# Substitutions in a nanobody modelled against a DsrE protein

The starting design was a 126-residue nanobody (VHH) directed at a DsrE protein from Aquificota. It sat with CDR2 against a largely helical patch of the target and CDR3 reaching across to the neighbouring loop and strands.

Target sequence: MKLLILMASNPYSADFNTMVKFAKAGIKRNDKVSIFFMANGTYCLNHDKVKELAEEGVKLYYCAHNAEERKINPPSYAESSSMYGLSKLIVEADKVINLS

Starting design: QVQLVESGGGLVQPGGSLRLSCAASGFTFSSSSVLRIGWFRQAPGQGLEAVAAIRLKLDTTYYADSVKGRFTISRDNSKNTLYLQMNSLRAEDTAVYYCAAAFRAGYSVWELYDYWGQGTLVTVSS

A model of the two together, with the target as the first chain:
Amino acid sequence: MKLLILMASNPYSADFNTMVKFAKAGIKRNDKVSIFFMANGTYCLNHDKVKELAEEGVKLYYCAHNAEERKINPPSYAESSSMYGLSKLIVEADKVINLS
Amino acid sequence: QVQLVESGGGLVQPGGSLRLSCAASGFTFSSSSVLRIGWFRQAPGQGLEAVAAIRLKLDTTYYADSVKGRFTISRDNSKNTLYLQMNSLRAEDTAVYYCAAAFRAGYSVWELYDYWGQGTLVTVSS
Repeated sequence: MKLLILMASNPYSADFNTMVKFAKAGIKRNDKVSIFFMANGTYCLNHDKVKELAEEGVKLYYCAHNAEERKINPPSYAESSSMYGLSKLIVEADKVINLS
Repeated sequence: QVQLVESGGGLVQPGGSLRLSCAASGFTFSSSSVLRIGWFRQAPGQGLEAVAAIRLKLDTTYYADSVKGRFTISRDNSKNTLYLQMNSLRAEDTAVYYCAAAFRAGYSVWELYDYWGQGTLVTVSS
């Protein structure tokens, strides 16, 4: 199953813990898990728990424009993308979870 | 230098049990660098098949459908050893069993294994 998580909330939000729990549940099922960070979600990119998800094979994407607006130095384990790139991920996903 | 050494293979009758061991050296299971460790097998004339694996940081286990309920993967971090308990063995379980370790992330638990042992032969025959 392809699981897509949309993350627009900052790393101090309740959504951050929810994101981590959903991603880990997907990993435990051996799902193909992806997270797209946008808006204030781009502040999550360099968090240690997000790095740990990447190490478990979660594909991490972010809106380049949103990261630039926030002066975020994106990590090497996340792929630069766009809202157009997001539309492609949504079409391909079996399940989409929106956290905002 | 990473090394994986399997042992415990042999001849066993159908319905029997066997425990395989994989002694790891050159890294520890508690290290942040190793992500997954598992068992693969290759039957005569067939390709490589995944058997069981552990995601070391999450401590979650995974099994091929063909072995679920019969095989149990486990590890002992103090001995740096991976185990495969094989119960209710069948003729189709006859294969060379390999221990493998993954240091790279994969989209699936079964891919991108970097280091492999020499294998241990398991023969299930009456």

Residues are numbered sequentially along each chain, not by an antibody convention. All structures and binding outcomes described here were computed, and no experimental measurement supports them.

In the binder's CDR2, R55 and K57 formed salt bridges with target E56 and E55, respectively. R55 also hydrogen-bonded to the backbone of target E56 and rested on target I27, while binder L58 touched both of those residues. Binder T60 and Y62 lay against target K28, with Y62 also reaching target I27 and N30. L35 of CDR1 and A105 of CDR3 met target E55. Further along CDR3, Y107 covered the strand surface around target V33, and V109 held the loop at target N30.

Each mutant was made from, and compared with, the best design up to that point, called the working design.

## K57A

Binder K57, which formed the salt bridge with target E55, was cut back to alanine. Taken on its own, K57A was predicted to disfavor binding strongly, and it was not kept. The mutant could not be placed on the target with confidence. Alanine has neither the charge nor the reach to pair with a glutamate, so the loss of the salt bridge was the likely cause.

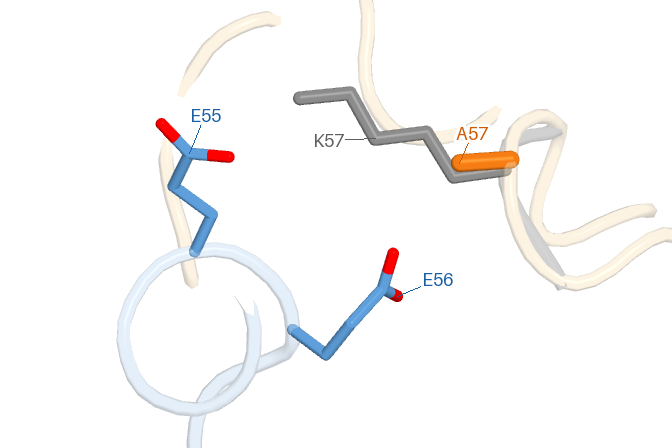
Binder K57A laid onto the working design's pose, with the old side chain in gray, the new one in orange, and target E55 and E56 in blue. Here and below, any dashes link polar atoms that lie close in one sampled model; the text counts only contacts that most of the models share.

## T60R

Binder T60, which lay against target K28 in a helix, was replaced by arginine. Introducing T60R greatly decreased the predicted affinity for the target, and threonine stayed. No reliable binding geometry emerged. A long, positively charged side chain may have been repelled by the target lysine, or may simply have lacked room.

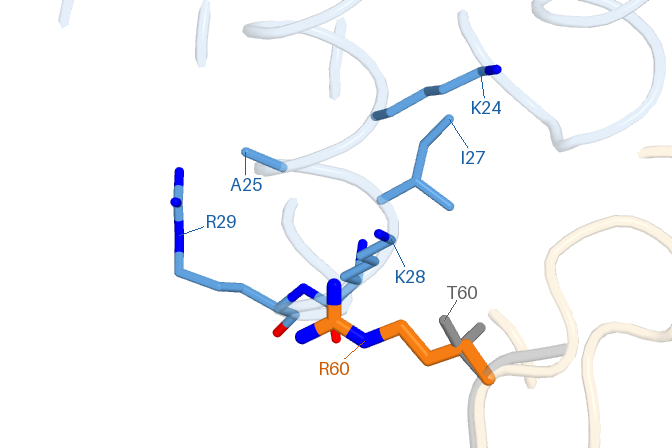
Binder T60R overlaid on the working design's pose, near target K24, A25, I27, K28 and R29.

## Y107S

Serine replaced binder Y107, which lay across target K32, V33 and K59 and hydrogen-bonded to target S34. Against the target, the Y107S mutant was predicted to perform far worse than the working design, and it was dropped. Its position on the target was uncertain. Serine retains a hydroxyl but holds it close to the backbone, so it probably could neither reach the same partner nor cover the strands as the ring had.

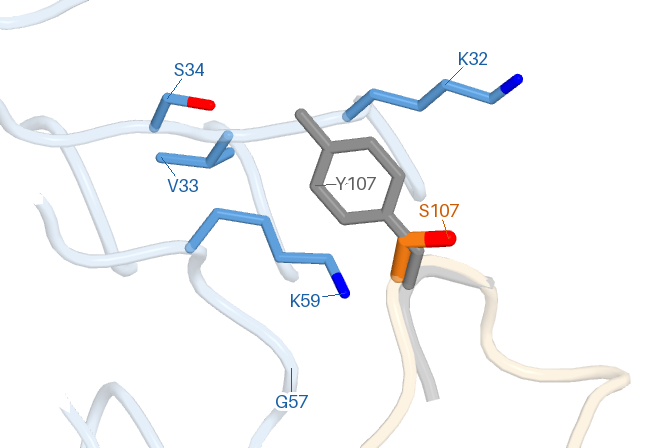
Binder Y107S superimposed on the working design's pose, with target K32, V33, S34, G57 and K59.

## S108T

Binder S108 in CDR3, which only grazed target N30, was changed to threonine. In the presence of S108T, modelled binding was enhanced, and this mutant became the working design. T108 rested against target K32. Threonine adds a methyl group while keeping the hydroxyl, and the extra carbon plausibly met the nonpolar stem of the lysine. Its branching may also have steadied the loop.

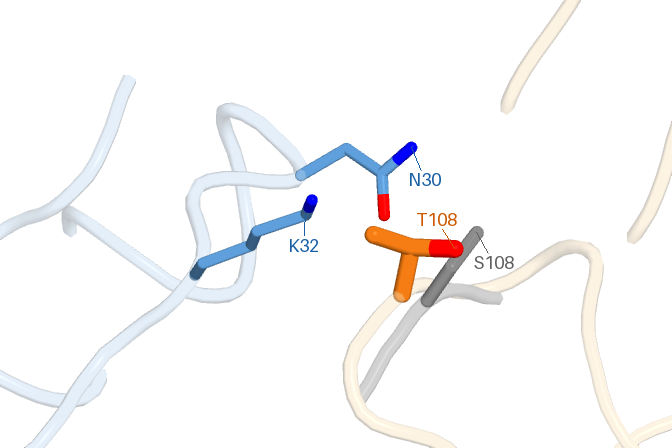
Binder S108T beside target N30 and K32.

## Y107N

With T108 in place, binder Y107 was changed to asparagine, removing the ring that contacted target K32, V33 and K59 and the hydroxyl that bonded to target S34. Y107N sharply weakened computed binding and was not retained. No dependable model of the complex resulted. An amide can form hydrogen bonds, but this one was probably too short and too polar to stand in for an aromatic face.

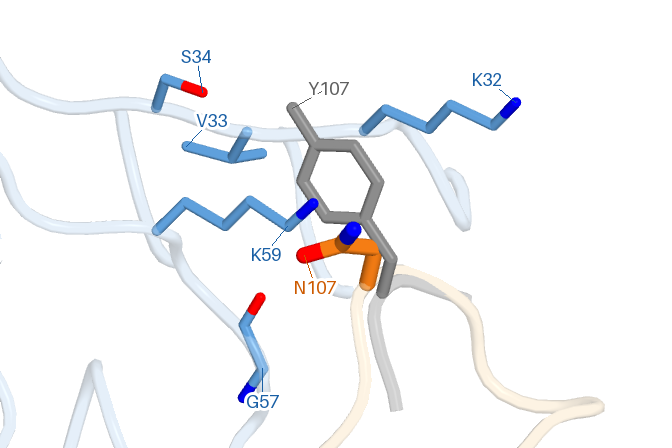
Binder Y107N laid onto the working design's pose, among target K32, V33, S34, G57 and K59.

## Y107F

Phenylalanine at binder position 107 preserved the ring that lay on target K32, V33 and K59, omitting only the hydroxyl directed at target S34. This mutant was predicted to bind far more loosely, and the working design was unchanged. Its contacts could not be assigned with confidence. Because the two side chains differ by a single oxygen, the result suggested that the hydrogen bond mattered and that a benzene ring alone was insufficient.

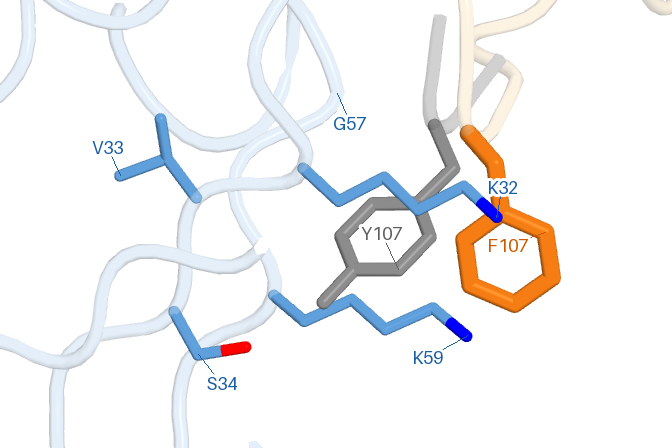
Binder Y107F overlaid on the working design's pose, with target K32, V33, S34, G57 and K59.

## Y107H

Histidine, a smaller and more polar aromatic residue, replaced binder Y107 over target K32, V33, S34 and K59. Considered alone, Y107H appeared in the calculations to disfavor binding heavily, and it was set aside. The mutant had no well-defined placement. Histidine offers both a ring and hydrogen-bonding groups, so the size of the ring and the position of its polar atoms probably mattered as well.

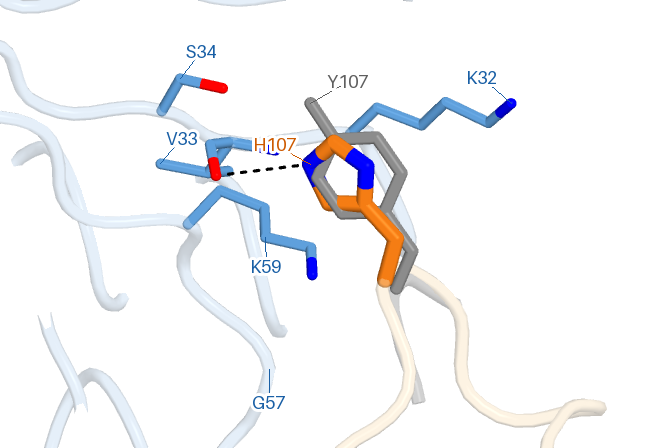
Binder Y107H with target K32, V33, S34, G57 and K59.

## Y107W

Tryptophan, a larger aromatic residue, replaced binder Y107 on the same patch of target K32, V33, S34 and K59. Introducing Y107W greatly increased the predicted affinity, and the substitution joined S108T in the working design. W107 kept the contacts with target K32, V33 and K59 and extended to target K2. It hydrogen-bonded to the backbone of target V33 instead of to S34. The indole probably succeeded by combining a broad face for the lysine stems with a well-placed NH donor, a pairing that serine, asparagine, phenylalanine and histidine could not supply.

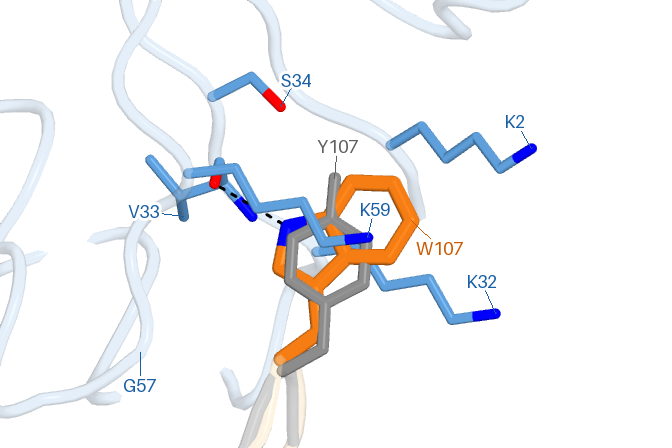
Binder Y107W with target K2, K32, V33, S34, G57 and K59.

## T108S

Binder T108, which rested on target K32, was returned to serine, now next to W107. Against the target, the T108S mutant was predicted to perform worse than the working design, so threonine remained. S108 lost the contact with target K32 and again only brushed target N30. The methyl group thus seemed useful whether tyrosine or tryptophan preceded it.

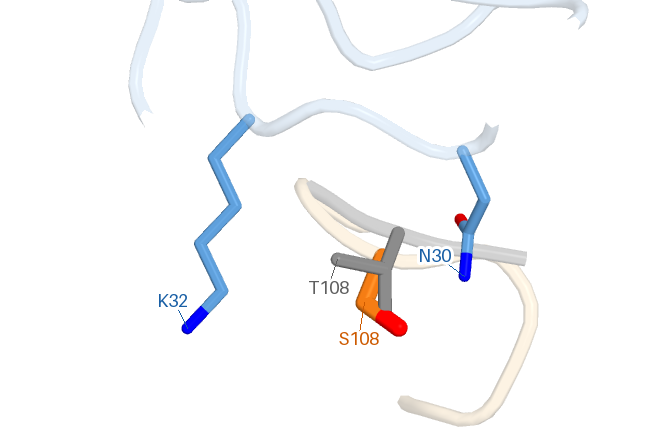
Binder T108S beside target N30 and K32.

## T60I

Binder T60, still lying against target K28, was changed to isoleucine. With T60I present, computed binding was enhanced, and the substitution was carried forward alongside Y107W and S108T. I60 touched the same lysine and gained no new partner. Isoleucine keeps the branched shape of threonine but is wholly nonpolar, which probably suited the hydrocarbon portion of target K28 better than a hydroxyl or the charge of arginine did.

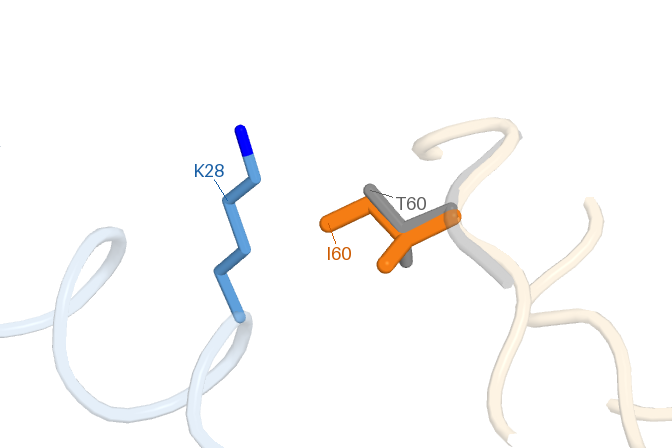
Binder T60I next to target K28.

## G106R

Binder G106 in CDR3, in marginal contact with target E56 and G57, was replaced by arginine. G106R markedly weakened predicted binding and was discarded. R106 made the same faint contacts, so these did not explain the loss. One possibility is that glycine allowed a backbone conformation needed to position the adjacent W107.

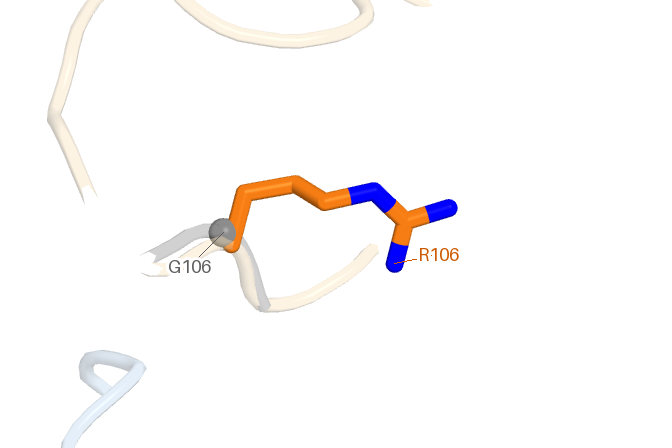
Binder G106R, with no target residue near enough to be drawn.

## W107Y

Binder W107, which covered target K2, K32, V33 and K59 and bonded to the V33 backbone, was returned to tyrosine. The mutant was expected from the calculations to bind more loosely, and tryptophan was kept. Y107 regained the hydrogen bond to target S34 but gave up the backbone bond and the contact with target K2. This supported the view that tyrosine was workable here, while the larger indole fitted better.

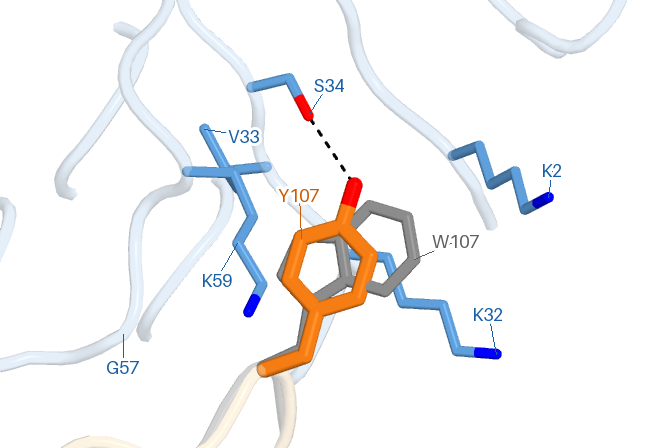
Binder W107Y with target K2, K32, V33, S34, G57 and K59.

## A105F

Binder A105 in CDR3, which by this stage only skimmed target A54, E55 and G57, was enlarged to phenylalanine. Taken on its own, A105F was predicted to disfavor binding strongly, and alanine stayed. F105 did settle against target A54 and E55, so closer contact was no guide to the outcome. The ring may have crowded the loop or disturbed the salt bridge between target E55 and binder K57, although the contacts established neither.

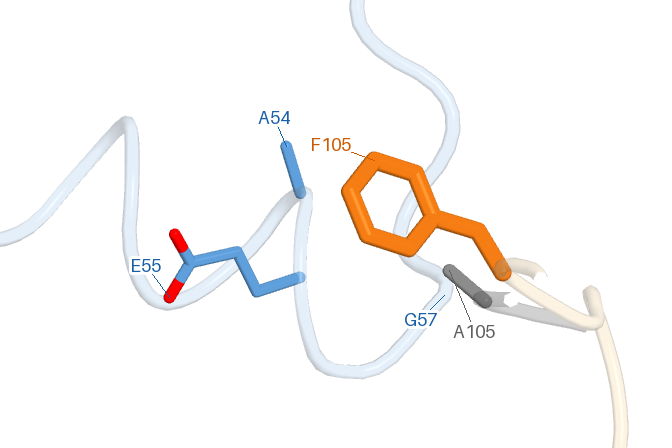
Binder A105F near target A54, E55 and G57.

## I60V

Binder I60, in contact with target K28, was shortened by one carbon to valine. Introducing I60V left the predicted affinity essentially unchanged, and the working design kept isoleucine. V60 still lay against target K28. A branched, nonpolar side chain seemed to be what counted, with the additional carbon contributing little.

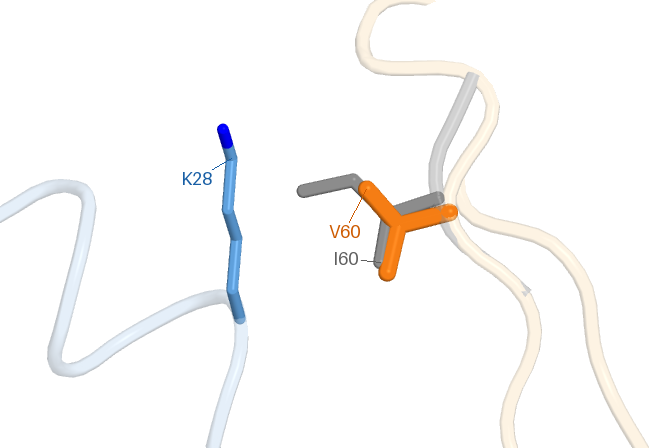
Binder I60V next to target K28.

## V109T

Binder V109 in CDR3 rested on target N30 and hydrogen-bonded to it through its own backbone; it was changed to threonine. Against the target, the V109T mutant performed far worse than the working design in the predictions and was not kept. No trustworthy arrangement of the complex was obtained. Threonine has nearly the shape of valine and the same backbone groups, so the likely penalty was a hydroxyl in a place that favored a methyl group.

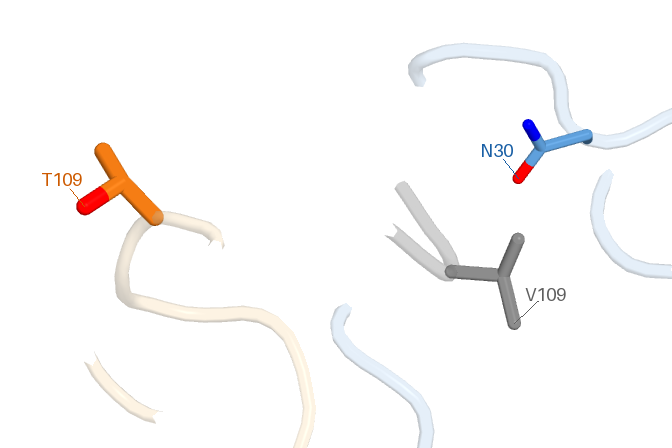
Binder V109T superimposed on the working design's pose, beside target N30.

## V109I

Binder V109, the partner of target N30, was lengthened by one carbon to isoleucine. In the presence of V109I, modelled binding appeared about the same, and valine was retained. I109 preserved both the backbone hydrogen bond and the packing against target N30. Read together with V109T, this suggested that the position tolerated a little more bulk much better than added polarity.

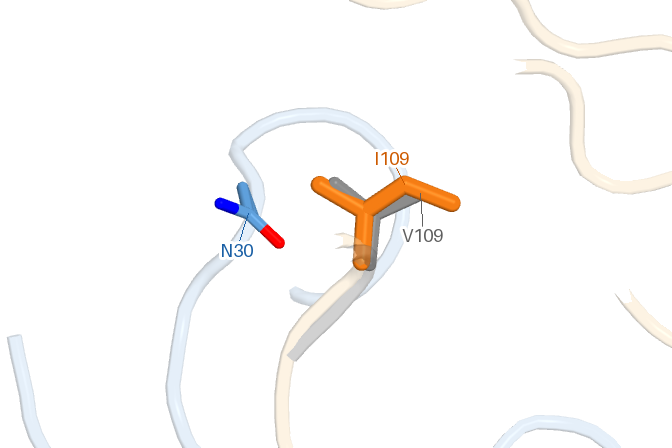
Binder V109I beside target N30.

## Y62A

Binder Y62 in CDR2, which hydrogen-bonded to the backbone of target I27 and leaned on target K28 and N30, was reduced to alanine. Y62A severely weakened predicted binding, and tyrosine was kept. The mutant could not be positioned reliably. Losing the ring and its hydroxyl together probably removed an anchor where the target helix gives way to a loop, though this mutant could not separate their contributions.

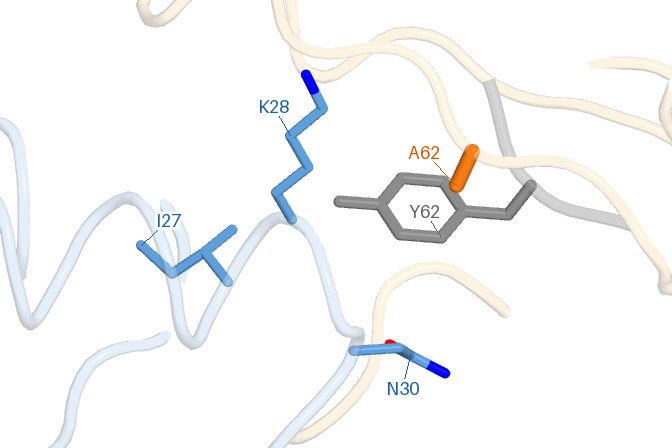
Binder Y62A laid onto the working design's pose, with target I27, K28 and N30.

## T60I+Y107W+S108T

The best design of the series carried T60I+Y107W+S108T. It was predicted to bind far better than the starting design, and its interface was modelled with confidence.

Final design: QVQLVESGGGLVQPGGSLRLSCAASGFTFSSSSVLRIGWFRQAPGQGLEAVAAIRLKLDITYYADSVKGRFTISRDNSKNTLYLQMNSLRAEDTAVYYCAAAFRAGWTVWELYDYWGQGTLVTVSS

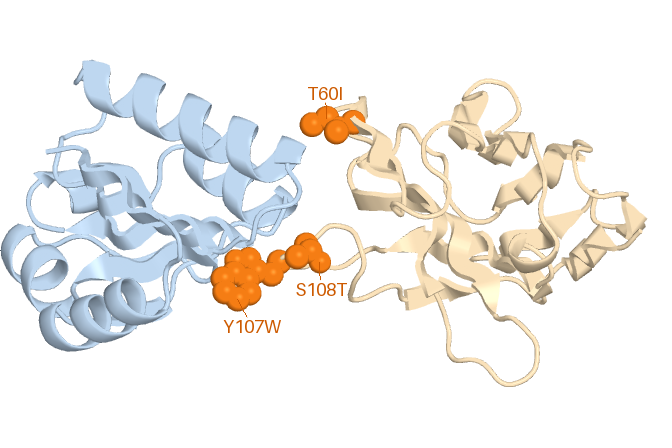
The whole final complex, with the target in pale blue, the binder in pale orange, and binder I60, W107 and T108 as orange spheres.

On the helical side of this target, the predictions favored a CDR2 that met acidic residues with positive charge: binder K57 for target E55, and binder R55 for target E56, with L58 alongside. R55 and L58 were never substituted, so their roles rested on modelled contacts alone. Beside target K28, the preference was for isoleucine or valine at binder position 60 and for tyrosine at 62, bonded to the backbone of target I27.

On the strands and adjoining loop, the predictions favored a large aromatic residue able to donate a hydrogen bond at binder position 107, with tryptophan ahead of tyrosine. They also favored threonine at 108 against target K32, and valine or isoleucine at 109 against target N30. Although this surface was rich in lysine, the predicted gains all came from uncharged side chains lying against those lysines.

The predictions argued against stripping binder K57 or Y62 to alanine, placing arginine at 60, or making 109 polar. At 107, they disfavored smaller polar residues and a ring with no hydrogen-bond donor. Binder positions 105 and 106 were best left small, since the bulky replacement tried at each sharply reduced predicted binding even though the original residues had little contact with the target.